Student: A phenylalanine sits on a helix at this site on holo-[acyl-carrier-protein] synthase from Gordonia. How does our minibinder meet it?

The target sequence is MRISVGCDLIDVADVAESIDTFGDRYLHRVYTEQEVAACEGSAFAERLAARFAAKEAVIKALGMVDVPTPLREIEVVSRAGVPSVVLSGGVARWADACGWSGSSVSLSHTGSQAMAVVMGFVRE

The starting binder is MTVEELEEKIAKKYKEEGRINMNEVIKEIIELLKNYSDPKERKEILKRFLEFFKKLFPENKEYQDSREVNLAHIYIEILIEIEEEKIKQ

Predicted structure:
Amino acid sequence: MRISVGCDLIDVADVAESIDTFGDRYLHRVYTEQEVAACEGSAFAERLAARFAAKEAVIKALGMVDVPTPLREIEVVSRAGVPSVVLSGGVARWADACGWSGSSVSLSHTGSQAMAVVMGFVRE
Amino acid sequence: MTVEELEEKIAKKYKEEGRINMNEVIKEIIELLKNYSDPKERKEILKRFLEFFKKLFPENKEYQDSREVNLAHIYIEILIEIEEEKIKQ
């Protein structure tokens, strides 16, 4: 088993500005309904930024840097407050082709920045 | 400002700085589109920008450009979708 790692650091203001410019069209293209619902309330933009960072971290760990990636296909789900990544569609097919058997994610944010680290577990 | 002039401005800034801020760039594209009243023409301009960004980014990207590549596609496709809705009306 091999480990593939990705991380990403993002300014919360960038996500807030995307939402200000495009509203629900941005949210629906980037996030699933479950992701948006999980973030509603205080720190909405911060929590969405952390999930955006998680999606970028997955892309880096998979080596998908040369292709536009459907970000909804990288879903951050929360179960008892513990985040995990669920892949679907073309991203799932790419991960399977790379030998990904699972992953782990950690998220963090301040009022101004958010980050994620993703580890992909790769079969040989 | 023409489409060609905006493309040249974007490419020059990317060459000089090694990165672009897609949130700033998309605002300039939105402002440019106000000069065109026909949604079919605006859609064609947006398709032209999509091809422009594909050529701007694809062959030598660092990890931080992944976000800007994805945002360019997301934002341009949103704008195309908006114009398609107007055309269907």

Tutor: That is the target's Phe22, and binder helices 2 and 4 both rest against it. Helix 4 also runs past the target's Arg25, Arg29, Phe52 and Glu56. All structures here are predictions, and each shift in binding is a model's assessment of them, with nothing measured. Every mutant is compared with the parent, the best design so far.

Student: What does N23H/K61R do? Binder Asn23 hydrogen-bonds to target Glu17 and the Asp14 backbone, while binder Lys61 only grazes target Val65 and Asp66.

Tutor: Computed binding holds level, so the parent stays. His23 lies against target Asp14 without those hydrogen bonds, while Arg61 bonds to the target's Val65 backbone and forms a salt bridge with Asp66. Gains and losses may cancel.

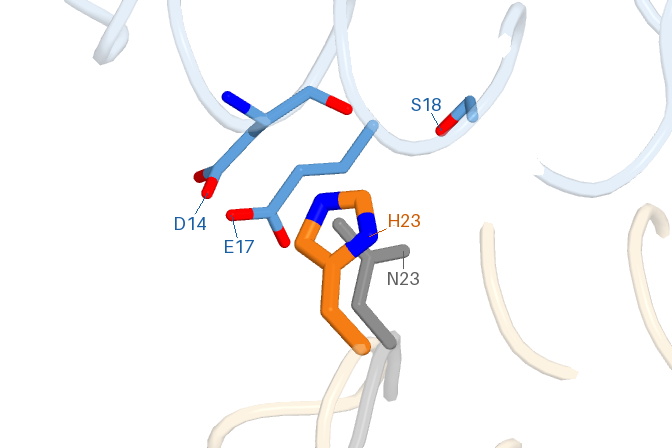
N23H is shown with the old side chain gray, the new one orange, and target Asp14, Glu17 and Ser18 blue. Each close-up shows one of several predicted models, with close polar atoms joined by dashes; the text goes by what most predictions agree on, which may be fewer bonds.

Student: And I74F, where the helix 4 isoleucine touches target Val30 and Leu71?

Tutor: Computed binding goes down. Phenylalanine reaches the same partners, but binder Tyr63 leaves target Lys60. The larger ring may nudge the binder out of position.

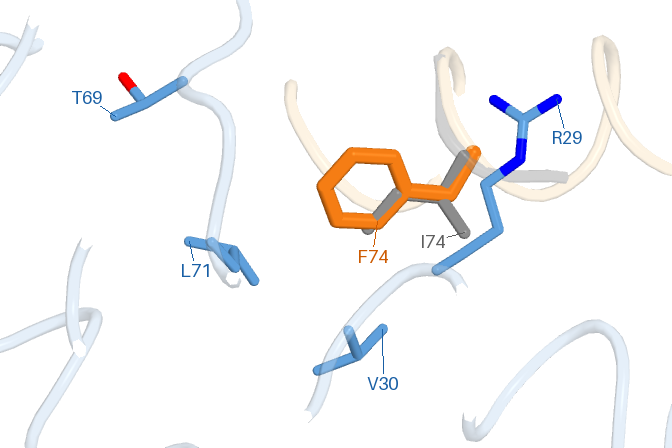
I74F is shown with target Arg29, Val30, Thr69 and Leu71.

Student: What about I26F/I78N? Both isoleucines touch target Phe22, and Ile78 also meets target Arg25, Tyr26 and Arg29.

Tutor: The predicted effect is strongly negative. Binder Phe26 has no stable contact, and Asn78 hydrogen-bonds to target Arg29 but loses Tyr26. Poorer nonpolar packing is a likely cause, though either change could be responsible.

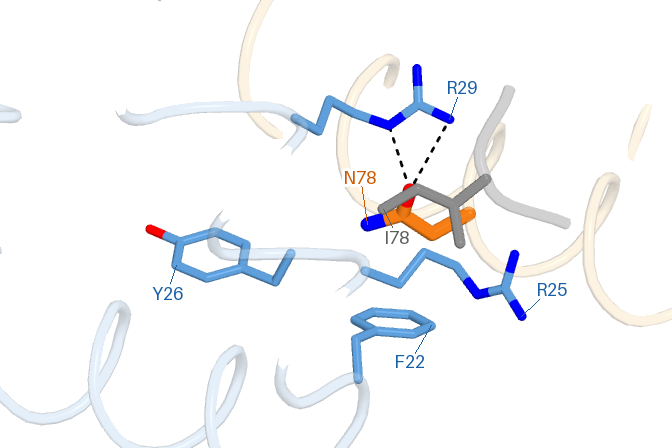
I78N appears among target Phe22, Arg25, Tyr26 and Arg29.

Student: Binder Lys27, on helix 2, forms a salt bridge with target Glu17. How does K27A fare?

Tutor: It is predicted to be tolerated, without displacing the parent. Alanine makes no lasting contact, so the bridge probably adds little, as is common where water competes for the charges.

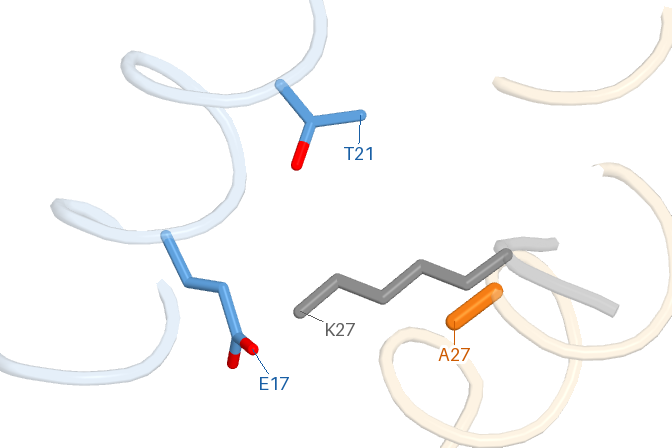
K27A is drawn beside target Glu17 and Thr21.

Student: And R67Y? This helix 4 arginine lies against target Ile10 and Phe52, with a backbone hydrogen bond to Glu56.

Tutor: The predicted effect is neutral. Tyrosine loses the hydrogen bond but keeps both packing partners, suggesting that the charge is dispensable.

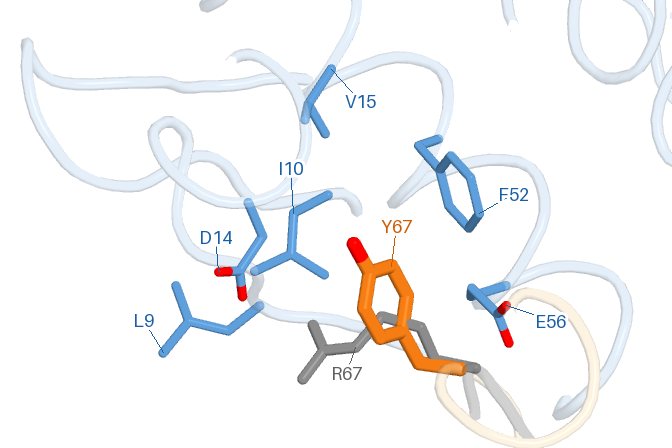
R67Y is shown with target Leu9, Ile10, Asp14, Val15, Phe52 and Glu56.

Student: What happens with L79I, at another helix 4 contact with target Phe22?

Tutor: Computed binding is essentially unchanged. Isoleucine touches the same ring, and its similar size and greasiness probably let it stand in.

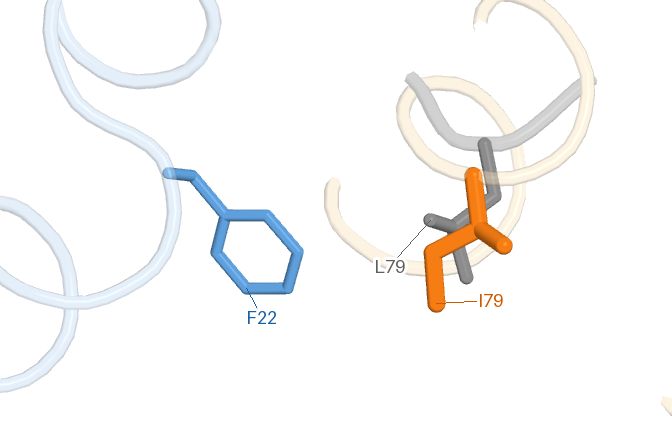
L79I appears next to target Phe22.

Student: Binder Ile30 meets that ring from helix 2. What does I30W do?

Tutor: It is predicted to be tolerated. Tryptophan spans target Thr21 and Phe22, and binder Val69 settles against target Pro68. There seems to be room, but the added contact earns no place in the parent.

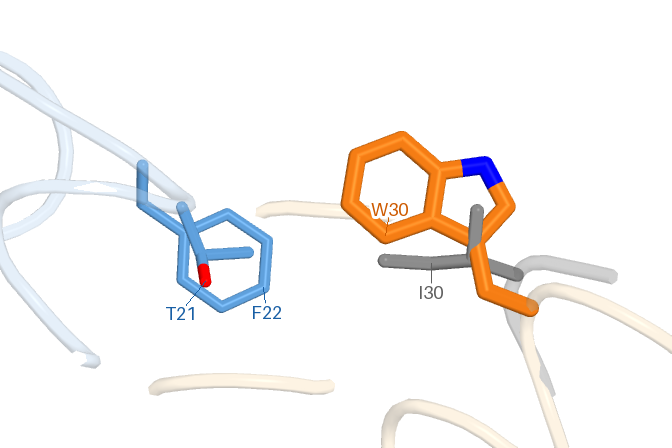
I30W is drawn with target Thr21 and Phe22.

Student: How about E81N, where the helix 4 glutamate pairs with target Arg25?

Tutor: Computed binding stays about the same. Asparagine has no regular partner, but binder Glu85 also pairs with that arginine and may make the lost bridge redundant.

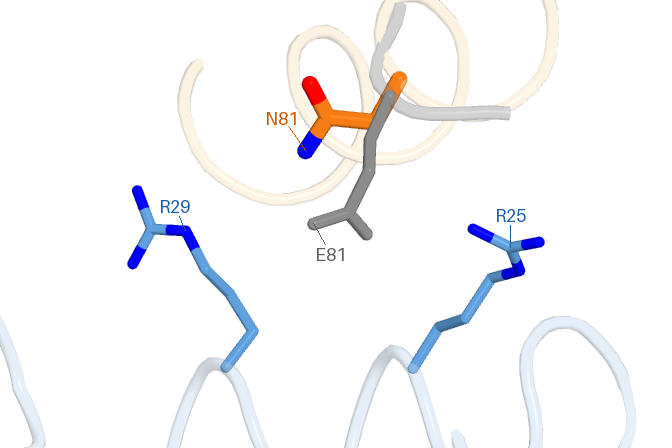
E81N is shown near target Arg25 and Arg29.

Student: And I78Y, replacing the isoleucine among target Phe22, Arg25, Tyr26 and Arg29?

Tutor: That is predicted to be severely damaging. The mutant cannot be placed reliably on the target, so its contacts are unknown. Tyrosine may simply be too large for the space.

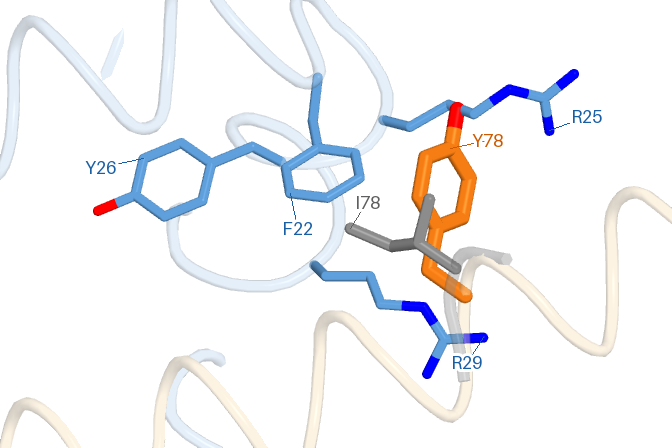
I78Y is overlaid on the parent's pose, with target Phe22, Arg25, Tyr26 and Arg29.

Student: What of K61L, in the loop where lysine brushes target Val65 and Asp66?

Tutor: Computed binding hardly moves. Leucine rests on target Asp66, while binder Tyr63 loses target Lys60. This loop position appears to be permissive.

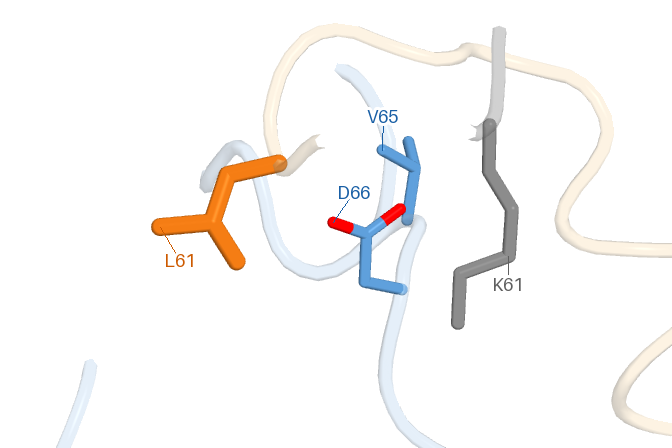
K61L is shown by target Val65 and Asp66, with the old binder overlaid on the new pose.

Student: Binder Tyr75, on helix 4, touches target Ser18, Phe22 and Tyr26 and hydrogen-bonds to the serine. What does Y75F do?

Tutor: Computed binding goes up, and this mutant becomes the parent. The ring keeps its neighbors, while binder Asn23 now hydrogen-bonds to the side chain and backbone of target Ser18. Removing the hydroxyl may spare the cost of burying it and free the serine for another partner.

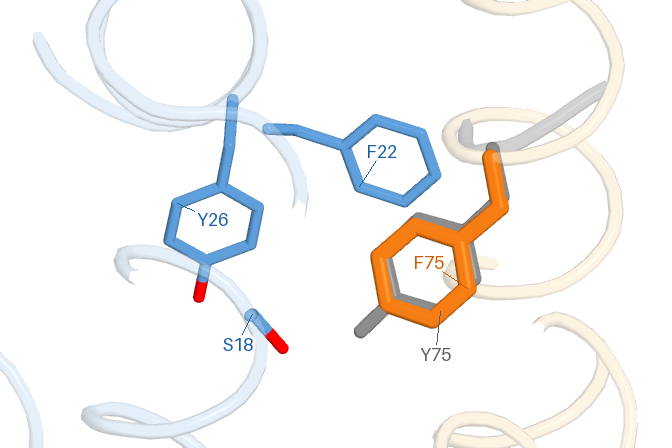
Y75F appears with target Ser18, Phe22 and Tyr26.

Student: And E62W, at a loop glutamate with no consistent target contact?

Tutor: The predicted effect is neutral, so it is not kept. Tryptophan touches target Ile59, Met64, Val65 and Val67 and bonds to the Met64 backbone. The contacts do not explain the lack of gain.

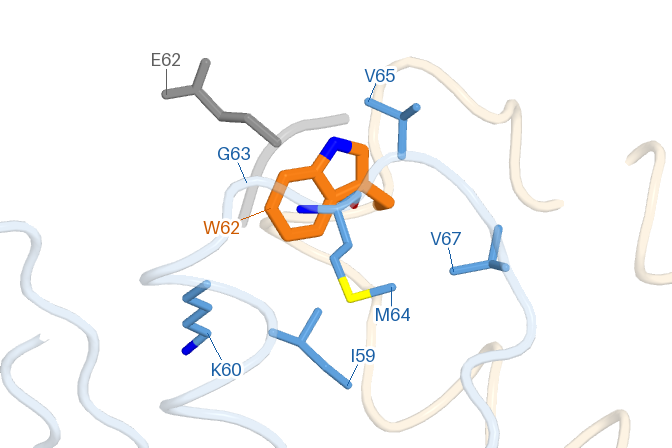
E62W is shown with target Ile59, Lys60, Gly63, Met64, Val65 and Val67, the old binder overlaid on the new pose.

Student: What about S66N/I78D? Binder Ser66 hydrogen-bonds to target Glu56, and binder Ile78 sits between target Phe22, Tyr26 and the arginines.

Tutor: Computed binding goes down sharply. Asn66 loses that bond and only skims target Val65. Asp78 forms a salt bridge with target Arg29 but leaves Tyr26, and binder Arg67 loses target Ile10 and Glu56. This mutant alone cannot divide the blame.

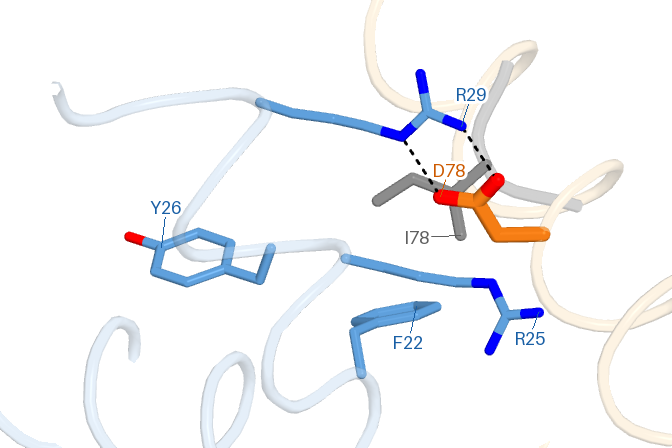
I78D is drawn among target Phe22, Arg25, Tyr26 and Arg29.

Student: How does N60K fare, where the loop asparagine just reaches target Asp66?

Tutor: It is predicted to be tolerated. Lysine finds no stable partner, so the nearby opposite charge apparently offers it little.

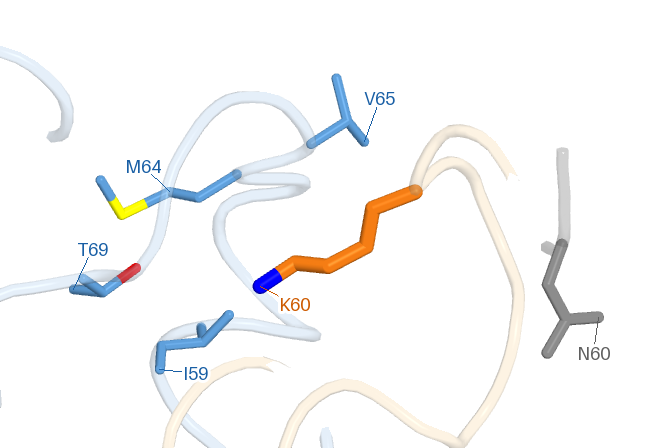
N60K is shown with target Ile59, Met64, Val65 and Thr69, the old binder overlaid on the new pose.

Student: And I76T, at a helix 4 isoleucine that makes no sustained contact with the target?

Tutor: Computed binding remains level. Binder Arg67 gains packing against target Glu56, but the threonine stays off the interface, which probably explains the indifference.

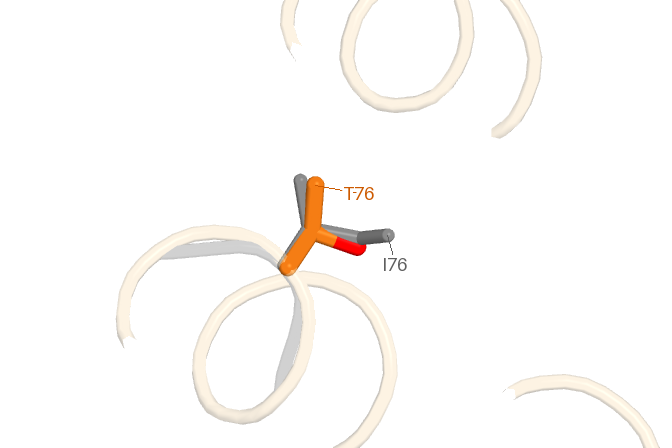
I76T is shown with no target residue close enough to draw.

Student: What does I78D do alone, in that space lined by target Phe22, Arg25, Tyr26 and Arg29?

Tutor: The predicted effect is strongly negative, even without S66N. Aspartate again pairs with target Arg29 and loses Tyr26. A salt bridge probably cannot repay the lost nonpolar packing and the cost of stripping water from a carboxylate.

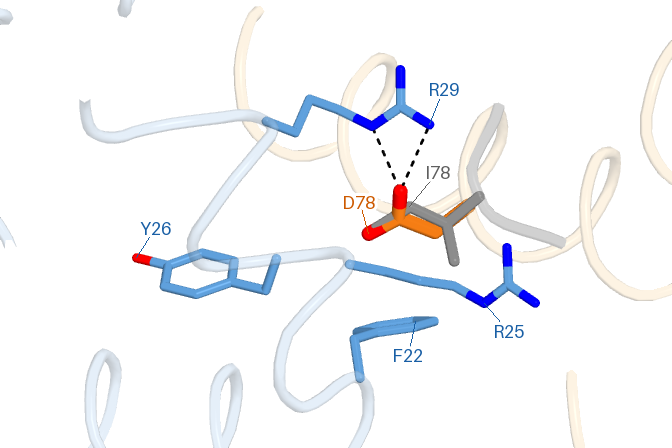
I78D appears with target Phe22, Arg25, Tyr26 and Arg29.

Student: What about I30L/L79Y, where both original residues lean on target Phe22?

Tutor: The pair is predicted to be highly damaging. Leu30 loses contact, Tyr79 keeps it, and binder Asn23 gives up some contact with target Glu17 and Ser18. Tyrosine may crowd the helices, or leucine may fit poorly, but neither change is seen alone.

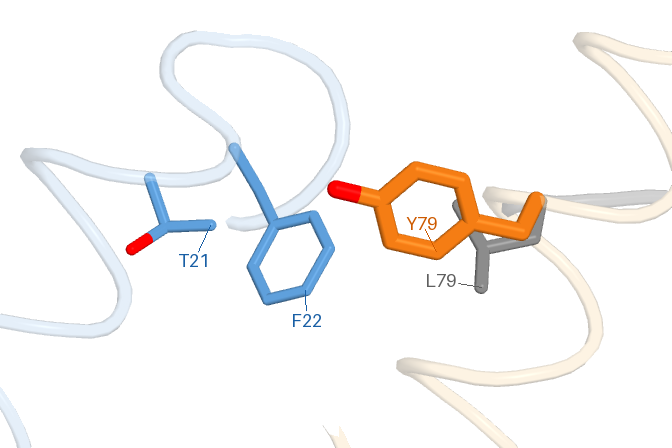
L79Y is drawn beside target Thr21 and Phe22.

Student: And L50K/V69I? Binder Leu50, on helix 3, has no regular target partner, while Val69, on helix 4, lightly touches target Val67 and Pro68.

Tutor: This mutant is predicted to be advantageous and becomes the parent. Ile69 sits against both loop residues, and binder Tyr63 gains target Ile59 plus hydrogen bonds to the Gly63 and Met64 backbones, although binder Arg67 loses its bond to target Glu56. Lys50 stays off the interface, so better filling by isoleucine is the plausible reason, but the gain belongs to the pair.

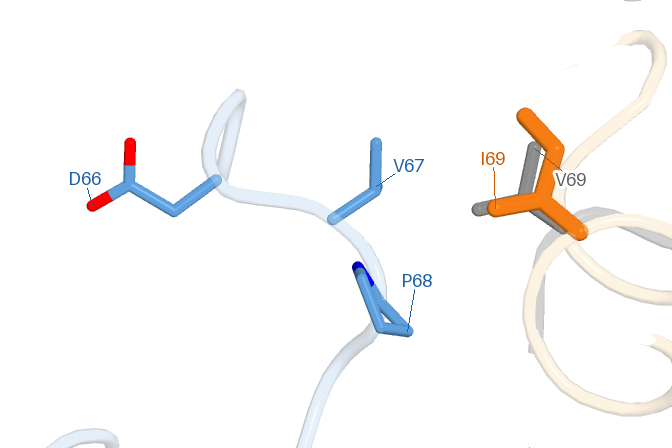
V69I is shown with target Asp66, Val67 and Pro68.

Student: What does F75L/E85M do? Binder Phe75 touches target Ser18, Phe22 and Tyr26, and binder Glu85 pairs with target Arg25.

Tutor: Computed binding goes down. Leu75 keeps only target Phe22, and Met85 scarcely reaches target Arg25. Binder Ile30 and Leu71 also lose target Phe22 and Phe52, respectively. The missing ring, the missing salt bridge or both could account for it.

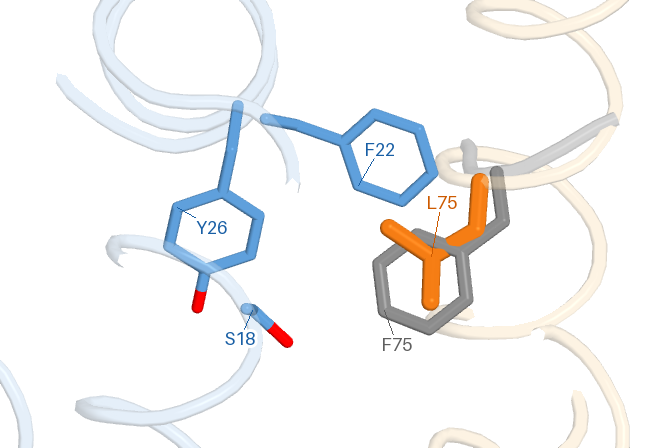
F75L appears beside target Ser18, Phe22 and Tyr26.

Student: Which design comes out best overall?

Tutor: The one carrying L50K/V69I/Y75F. Its computed binding is far above the starting design's, and its interface is predicted with confidence.

Its sequence is MTVEELEEKIAKKYKEEGRINMNEVIKEIIELLKNYSDPKERKEILKRFKEFFKKLFPENKEYQDSREINLAHIFIEILIEIEEEKIKQ

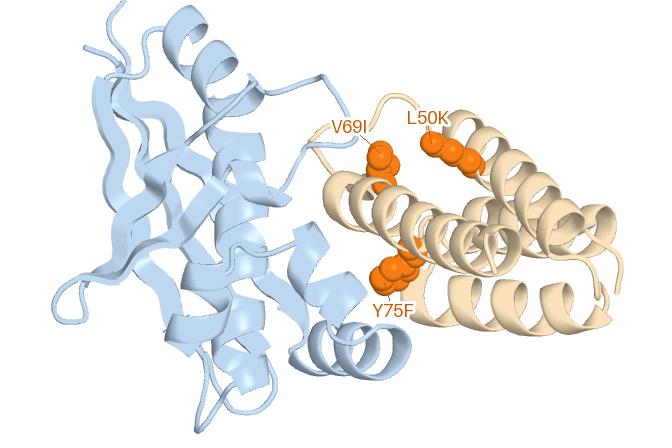
The final complex is shown with the target pale blue, the binder pale orange and the L50K/V69I/Y75F side chains as orange spheres.

Student: So what does this target want from a binder?

Tutor: The predictions favor closely fitted nonpolar side chains around target Phe22 and Tyr26. Binder position 78 is the clearest case: keep isoleucine, and avoid aspartate, tyrosine and probably asparagine. Position 75 favors phenylalanine over tyrosine, whereas 74 favors isoleucine over phenylalanine. Binder Ile26, Ile30 and Leu79 complete the cluster, with tryptophan accepted at 30 and isoleucine at 79, but I30L/L79Y is a combination to avoid.

Along the target's loop, the favored design has binder Ile69, introduced together with Lys50, against target Val67 and Pro68, and binder Tyr63 bonding to the backbone. Binder Ser66 and Asn70 keep hydrogen bonds to target Glu56, though their worth is never isolated. The salt bridges from binder positions 27 and 81 look individually expendable, and added contacts from loop positions 61 and 62 bring no predicted gain. Above all, the predictions favor preserving the nonpolar fit over trading it for a new hydrogen bond or charge pair.